# An antibody Fv against a manganese transport regulator

Target, a manganese transport regulator from Coriobacteriia: MTRQDSSEDYLEAILAIRSKRGFCRNVDIAERLDLSRPSVTKAVARLSNLSLVEVVDHDVRLTTAGERLAEETLAKHRFFERMLLDTGVDAEVASKEACRMEHCISADSFEKLSSHLKRTRMSAQ

Starting Fv: VH: QITLKESGPTLVKPTQTLTLTCTFSGFSLSTIGIRVSWIRQPPGKALEWLASIYGNDNKLYNPSLKSRLTVTKDTSKNQVVLTMTNMDPVDTATYYCARHFGFVIDYWGQGTLVTVSS VL: DIQMTQSPSSLSTSVGDRVTITCRASQDIWSDLAWYQQKPGKAPKLLIYDADNLESGVASRFSGSGSGTDFTFTISSLQPEDVATYFCQQDFDLSLTFGQGTKLEIK

Predicted structure:
Amino acid sequence: MTRQDSSEDYLEAILAIRSKRGFCRNVDIAERLDLSRPSVTKAVARLSNLSLVEVVDHDVRLTTAGERLAEETLAKHRFFERMLLDTGVDAEVASKEACRMEHCISADSFEKLSSHLKRTRMSAQ
Amino acid sequence: QITLKESGPTLVKPTQTLTLTCTFSGFSLSTIGIRVSWIRQPPGKALEWLASIYGNDNKLYNPSLKSRLTVTKDTSKNQVVLTMTNMDPVDTATYYCARHFGFVIDYWGQGTLVTVSS
Amino acid sequence: DIQMTQSPSSLSTSVGDRVTITCRASQDIWSDLAWYQQKPGKAPKLLIYDADNLESGVASRFSGSGSGTDFTFTISSLQPEDVATYFCQQDFDLSLTFGQGTKLEIK
Repeated sequence: MTRQDSSEDYLEAILAIRSKRGFCRNVDIAERLDLSRPSVTKAVARLSNLSLVEVVDHDVRLTTAGERLAEETLAKHRFFERMLLDTGVDAEVASKEACRMEHCISADSFEKLSSHLKRTRMSAQ
Repeated sequence: QITLKESGPTLVKPTQTLTLTCTFSGFSLSTIGIRVSWIRQPPGKALEWLASIYGNDNKLYNPSLKSRLTVTKDTSKNQVVLTMTNMDPVDTATYYCARHFGFVIDYWGQGTLVTVSS
Repeated sequence: DIQMTQSPSSLSTSVGDRVTITCRASQDIWSDLAWYQQKPGKAPKLLIYDADNLESGVASRFSGSGSGTDFTFTISSLQPEDVATYFCQQDFDLSLTFGQGTKLEIK
């Protein structure tokens, strides 16, 4: 996992945990990503240095920039996962491969590609 | 002409298992991009998605109800079957089957009202 | 779950009036939103997909707009046959969620 891929995975995980519980601790991230607590602590510190997260009383919060990147990563994940499922890829494989695909495309390219594909599929009905 | 129709019991006692069949025509689950979903609407409340199934047998379940739901299919009969265990009066609703094509639900059955009471 | 909140819950207006219904998502869903019409005793009918695309065969007086968390559905000139409940549905994640609906009536 590259450093950029790791950051996006962490931010997406934090967004998901916070959306469900309203707060997020390092242990929650470690459980969700199946990572050691020391690795999560190091990654959260790095994300804080990049101004993508803030830690307040052990609660890991997304900054505006962190939330935007997390939401972009989540949008890519959902779109690619849906596309793979719709083409008949097995659900477990679709989830895993979408997770990889979300890191391989810029936000601008994703927006253009997804808009084109949504229109093409609707027209093909 | 694409149609979907729900069939099964209209009255179920608490704790019993509900089995509903969706019989459709005018399309096949073998077609790439198509899935069939089960959606319910309690009286006076919002629609609630229950489960979906693709032709390749991929299945999606509402996480809050997953332990109670099973969806299966018979592609040769153009049928999808929903099973929901441990019915309770709060599960009283109109149950719909519906077709997804891509990102839209473009055809719905007429729905069947299932009442759960002792 | 992504919560969808509609307003108003009901609306009574006159033939020829402009109708506006709003839908708010609990998180950013980009443009992944559909609008449905449900007449009493009948199944829902798709009107608008991907926030602002009119479904084939749907009258041009219906339109949608918005992105992110705030979405609007509009009937430019209300007709008698438009009496129905209207609801939004997010299509962003694999778990579908629906707005609670807006009941539209004619005075």

The site comprised the target helix spanning E71 to T87, the G88–D90 loop, A91, and the region around K118. Binder residues carry a VH or VL prefix and are numbered sequentially along each chain; unprefixed residues are the target's. None of these antibodies was made or assayed, so all structures and outcomes are predictions. Each round was compared with the reference, the best design up to that point.

## CDR-H2 and the target loop

In round 1, VH N58W was predicted to bind much more weakly. The asparagine had hydrogen-bonded to the backbone of V89 and A91, while the variant could not be placed reliably. A bulky indole probably could not reproduce those close polar contacts.

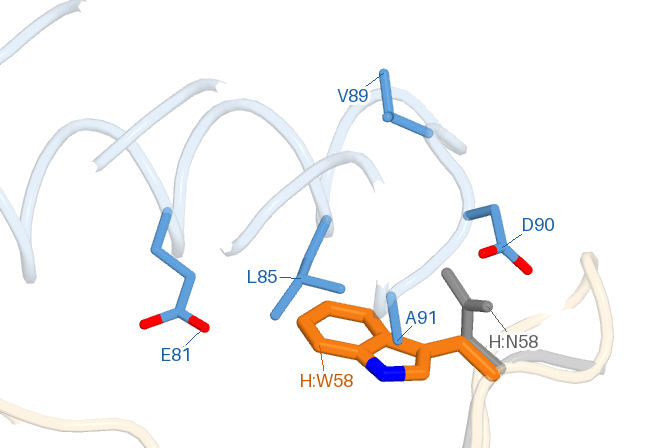
VH N58W overlaid on the earlier pose near V89 and A91, with the old side chain gray, the new one orange and target residues blue. Only one of the repeated predictions is pictured each time, with dashes for its possible hydrogen bonds; the description keeps to bonds found in a majority of the models.

Round 2 combined VH N58D, VL E55D and VL D93S, and the modelled interaction got much weaker. Besides altering the same loop contact, it changed VL D93, which had rested against R78, and VL E55, which had grazed Q125. No dependable pose emerged, and no single mutation could be blamed.

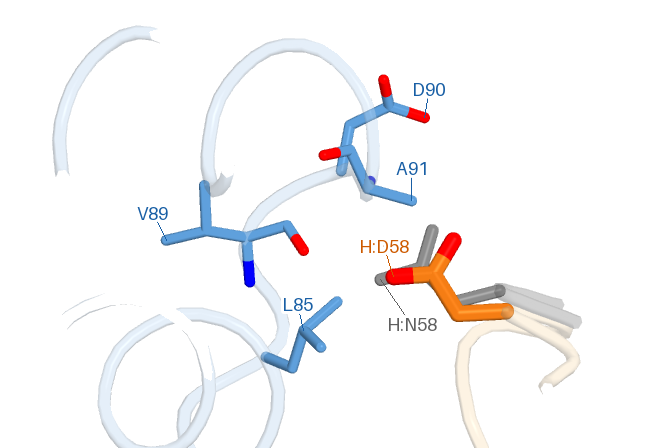
VH N58D beside V89, D90 and A91.

## CDR-L3 and CDR-L1 along the helix

In round 3, VL D91K greatly weakened predicted binding. The aspartate had formed a salt bridge with R82. The variant's placement was uncertain, but lysine would be expected to turn that attraction into repulsion.

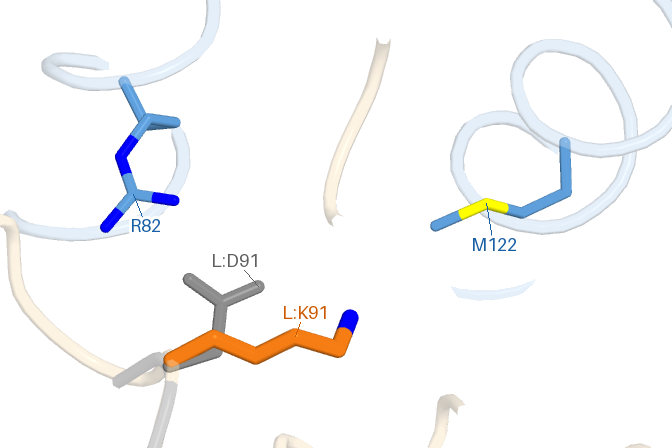
VL D91K overlaid on the earlier pose near R82 and M122.

With VL F92L in round 4, the modelled interaction got weaker. The phenylalanine had lain against L74 and A75. No reliable pose was found with leucine, which may cover this helical surface less well than a flat ring.

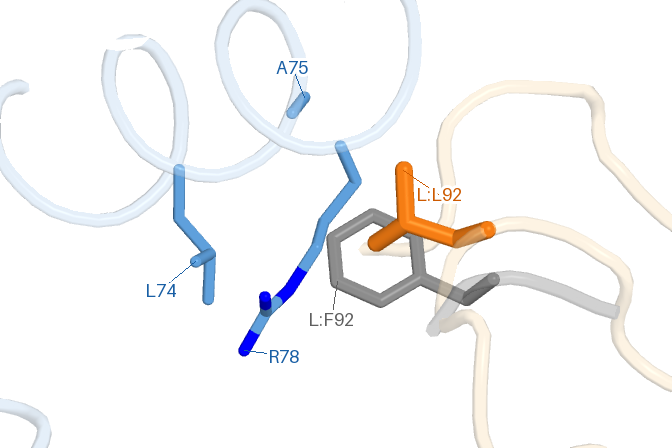
VL F92L beside L74, A75 and R78.

In round 5, VL F92Y was predicted to bind more tightly and became the reference. Tyrosine kept the contact with A75, hydrogen-bonded to its backbone and leaned on R78, suggesting that a ring with a polar tip suited this spot. Nearby, VL D93 gained a salt bridge with R78, while VL L94 lost contact with E81.

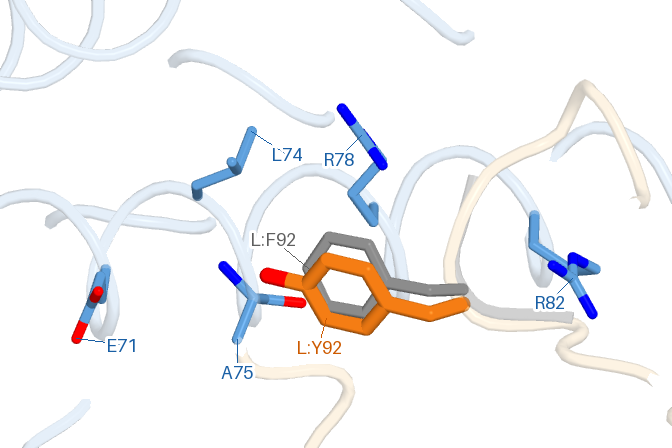
VL F92Y beside L74, A75 and R78.

Round 6 introduced VL W30Y, and predicted binding weakened. Tryptophan had covered E72 and A75, whereas tyrosine reached only A75, so the larger ring probably mattered. A salt bridge between VL D50 and K118 also disappeared.

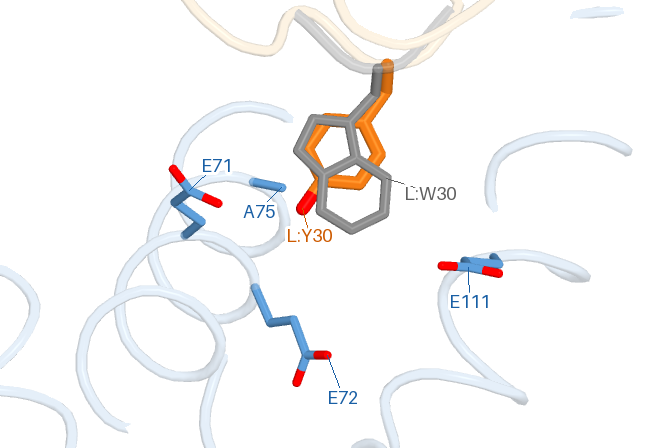
VL W30Y near E71, E72 and A75.

## Around the target's C-terminal region

In round 7, VH F101I, VL W30H and VL D32Q together left predicted binding about the same. The isoleucine settled against R121, M122 and A124, where phenylalanine had made only glancing contact. The histidine merely brushed A75, and the glutamine touched K118 without the former salt bridge, although VL S31 gained a hydrogen bond there. Gains and losses may have cancelled, and the set was not kept.

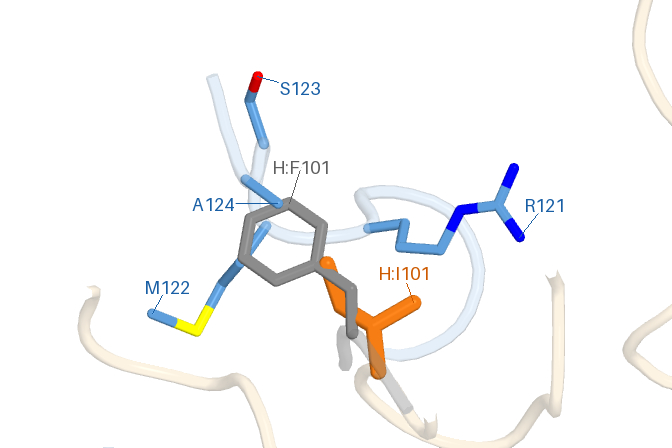
VH F101I near R121, M122 and A124.

VL D52S, in round 8, left the modelled interaction essentially unchanged and was not retained. This CDR-L2 aspartate had scarcely reached R119, and serine made no lasting contact, consistent with a peripheral position.

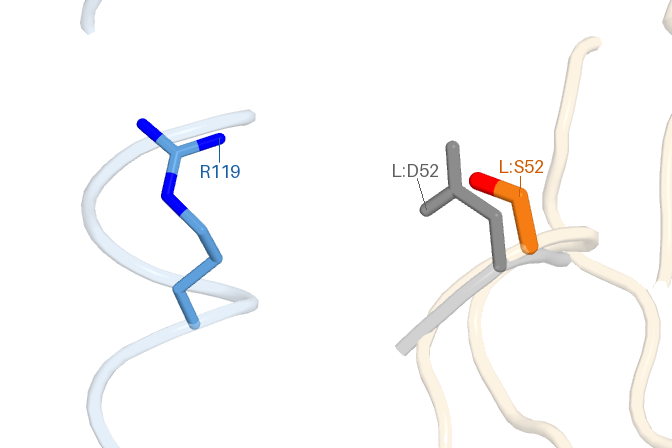
VL D52S near R119.

## The surface around L85 and R82

In round 9, VL L94Q was predicted to bind much more weakly. The CDR-L3 leucine had rested on L85, and the variant had no trustworthy pose. A polar amide was probably a poor partner for that hydrophobic side chain.

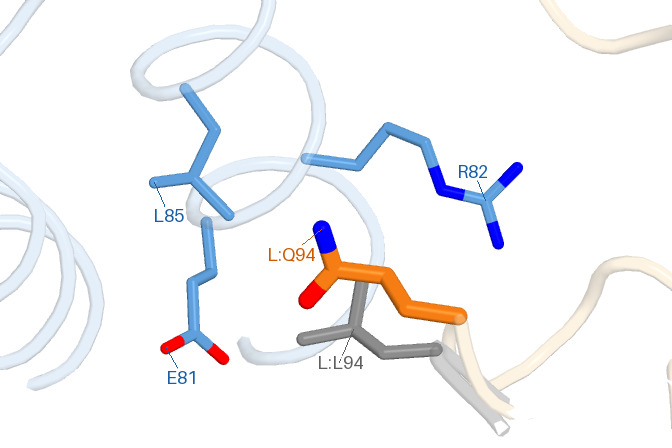
VL L94Q overlaid on the earlier pose near E81, R82 and L85.

With VH N58Y in round 10, the modelled interaction got weaker. Tyrosine lay against L85 and A91 but gave up the backbone hydrogen bonds to V89 and A91, and VH Y54 lost its hydrogen bond to D86. Together with round 1, this suggested that large rings fit poorly here.

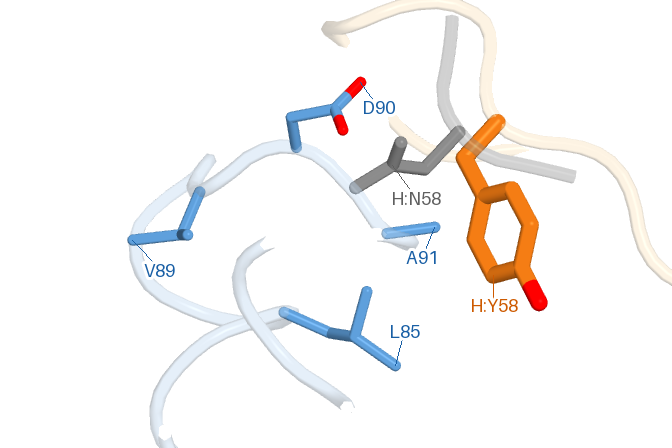
VH N58Y near L85, V89 and A91.

Round 11 introduced VH F103W, which strengthened predicted binding and was carried forward. Both CDR-H3 rings contacted F79, R82, M83 and K118, but the indole may have filled the space more completely. The VH G102 backbone gained a hydrogen bond to R82, while the salt bridge from VL D50 to K118 was lost.

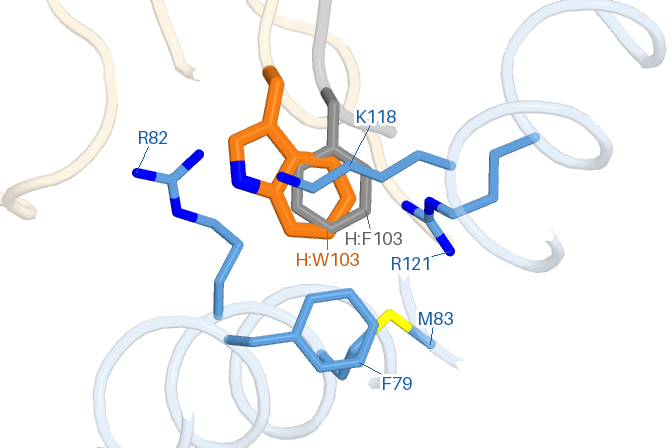
VH F103W among F79, R82, M83 and K118.

## The edges of the site

In round 12, VH N56S, VH F101I and VL Y49A made the modelled interaction stronger, and all three entered the reference. Serine stayed against G88 without asparagine's hydrogen bond to its backbone. Isoleucine only grazed R121, whereas phenylalanine had most recently touched Q125. The framework alanine met M122, where tyrosine had made no consistent contact in the reference. VH N58 lost its packing against D90 and A91, and VL D93 its salt bridge with R78. These contacts did not explain the gain, which could not be assigned to one mutation.

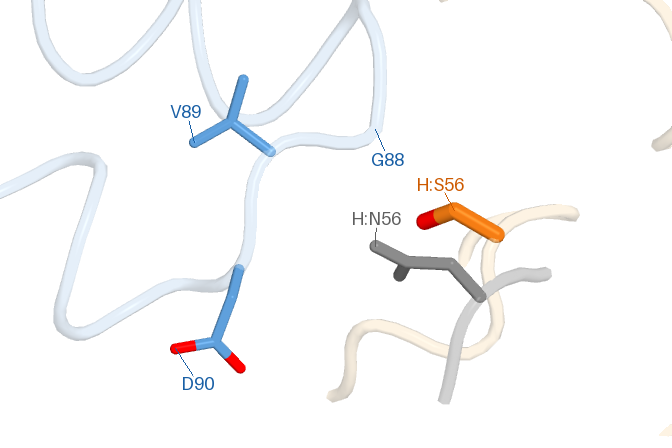
VH N56S beside G88, V89 and D90.

Round 13 combined VH N58S, VL A49Y and VL N53H, with no appreciable change in predicted binding. Serine lost the hydrogen bond to V89, tyrosine touched M122 as alanine had, and histidine kept a hydrogen bond to R119 while adding packing there. These effects may have offset one another, and the reference stood.

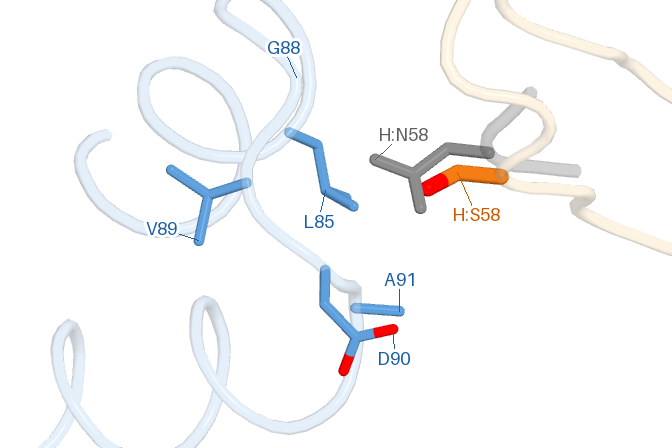
VH N58S near L85, V89 and A91.

## Opposite the acidic residues E71 and D86

In round 14, VL D28N was predicted to bind more tightly and was kept. The CDR-L1 aspartate had sat close to the similarly charged E71. Asparagine preserved the contact and added a hydrogen bond, probably relieving repulsion with little change in shape.

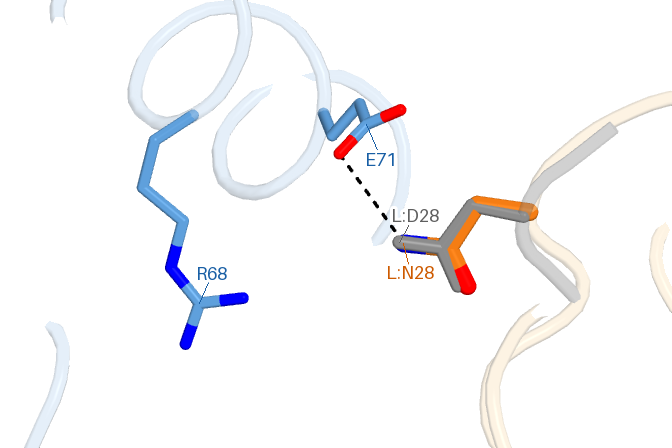
VL D28N near R68 and E71.

With VH G33H in round 15, the modelled interaction got weaker. The CDR-H1 glycine had shared a backbone-to-backbone hydrogen bond with D86, whereas histidine simply rested against that residue. Salt bridges from VH R35 to D86 and VL D91 to R82 were lost, as was the VH G102 hydrogen bond, although VL D93 regained its bridge with R78. The added side chain probably crowded this polar network.

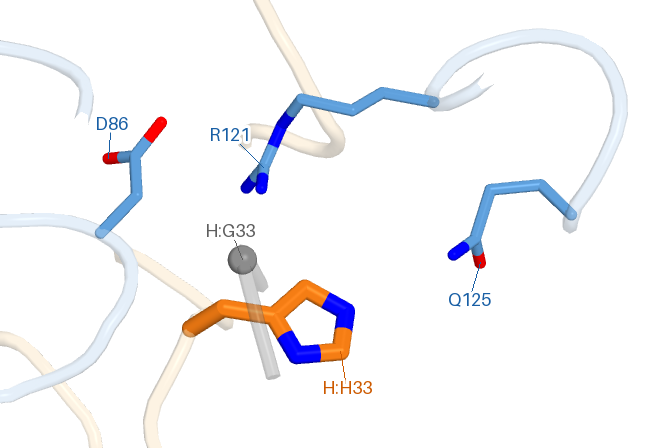
VH G33H with D86, R121 and Q125.

## The complete interface

The best design came from round 14 and was predicted to bind much more tightly than the start. It carried VH N56S, VH F101I, VH F103W, VL D28N, VL Y49A and VL F92Y.

Final Fv: VH: QITLKESGPTLVKPTQTLTLTCTFSGFSLSTIGIRVSWIRQPPGKALEWLASIYGSDNKLYNPSLKSRLTVTKDTSKNQVVLTMTNMDPVDTATYYCARHIGWVIDYWGQGTLVTVSS VL: DIQMTQSPSSLSTSVGDRVTITCRASQNIWSDLAWYQQKPGKAPKLLIADADNLESGVASRFSGSGSGTDFTFTISSLQPEDVATYFCQQDYDLSLTFGQGTKLEIK

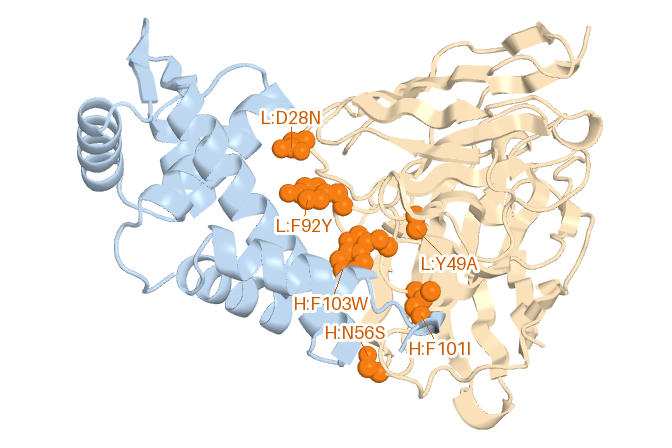
The final complex, with the target pale blue, the binder pale orange and side chains that differ from the start as orange spheres.

The predictions favored a polar core around R82 and D86: an acid at VL 91 facing R82, and glycine at VH 33 against D86, supported by the unvaried VH R35 and VH Y54. Around it they favored broad rings, namely tryptophan at VH 103 and VL 30 and tyrosine at VL 92, with a hydrophobic leucine at VL 94 against L85. Neutral amides suited VL 28, beside E71, and VH 58, along the loop backbone. The smaller residues at VH 56, VH 101 and VL 49 were supported only as a set. The changes to avoid, by these predictions, were a positive charge at VL 91, a polar amide at VL 94, loss of the ring at VL 92, and bulk at VH 33 or VH 58.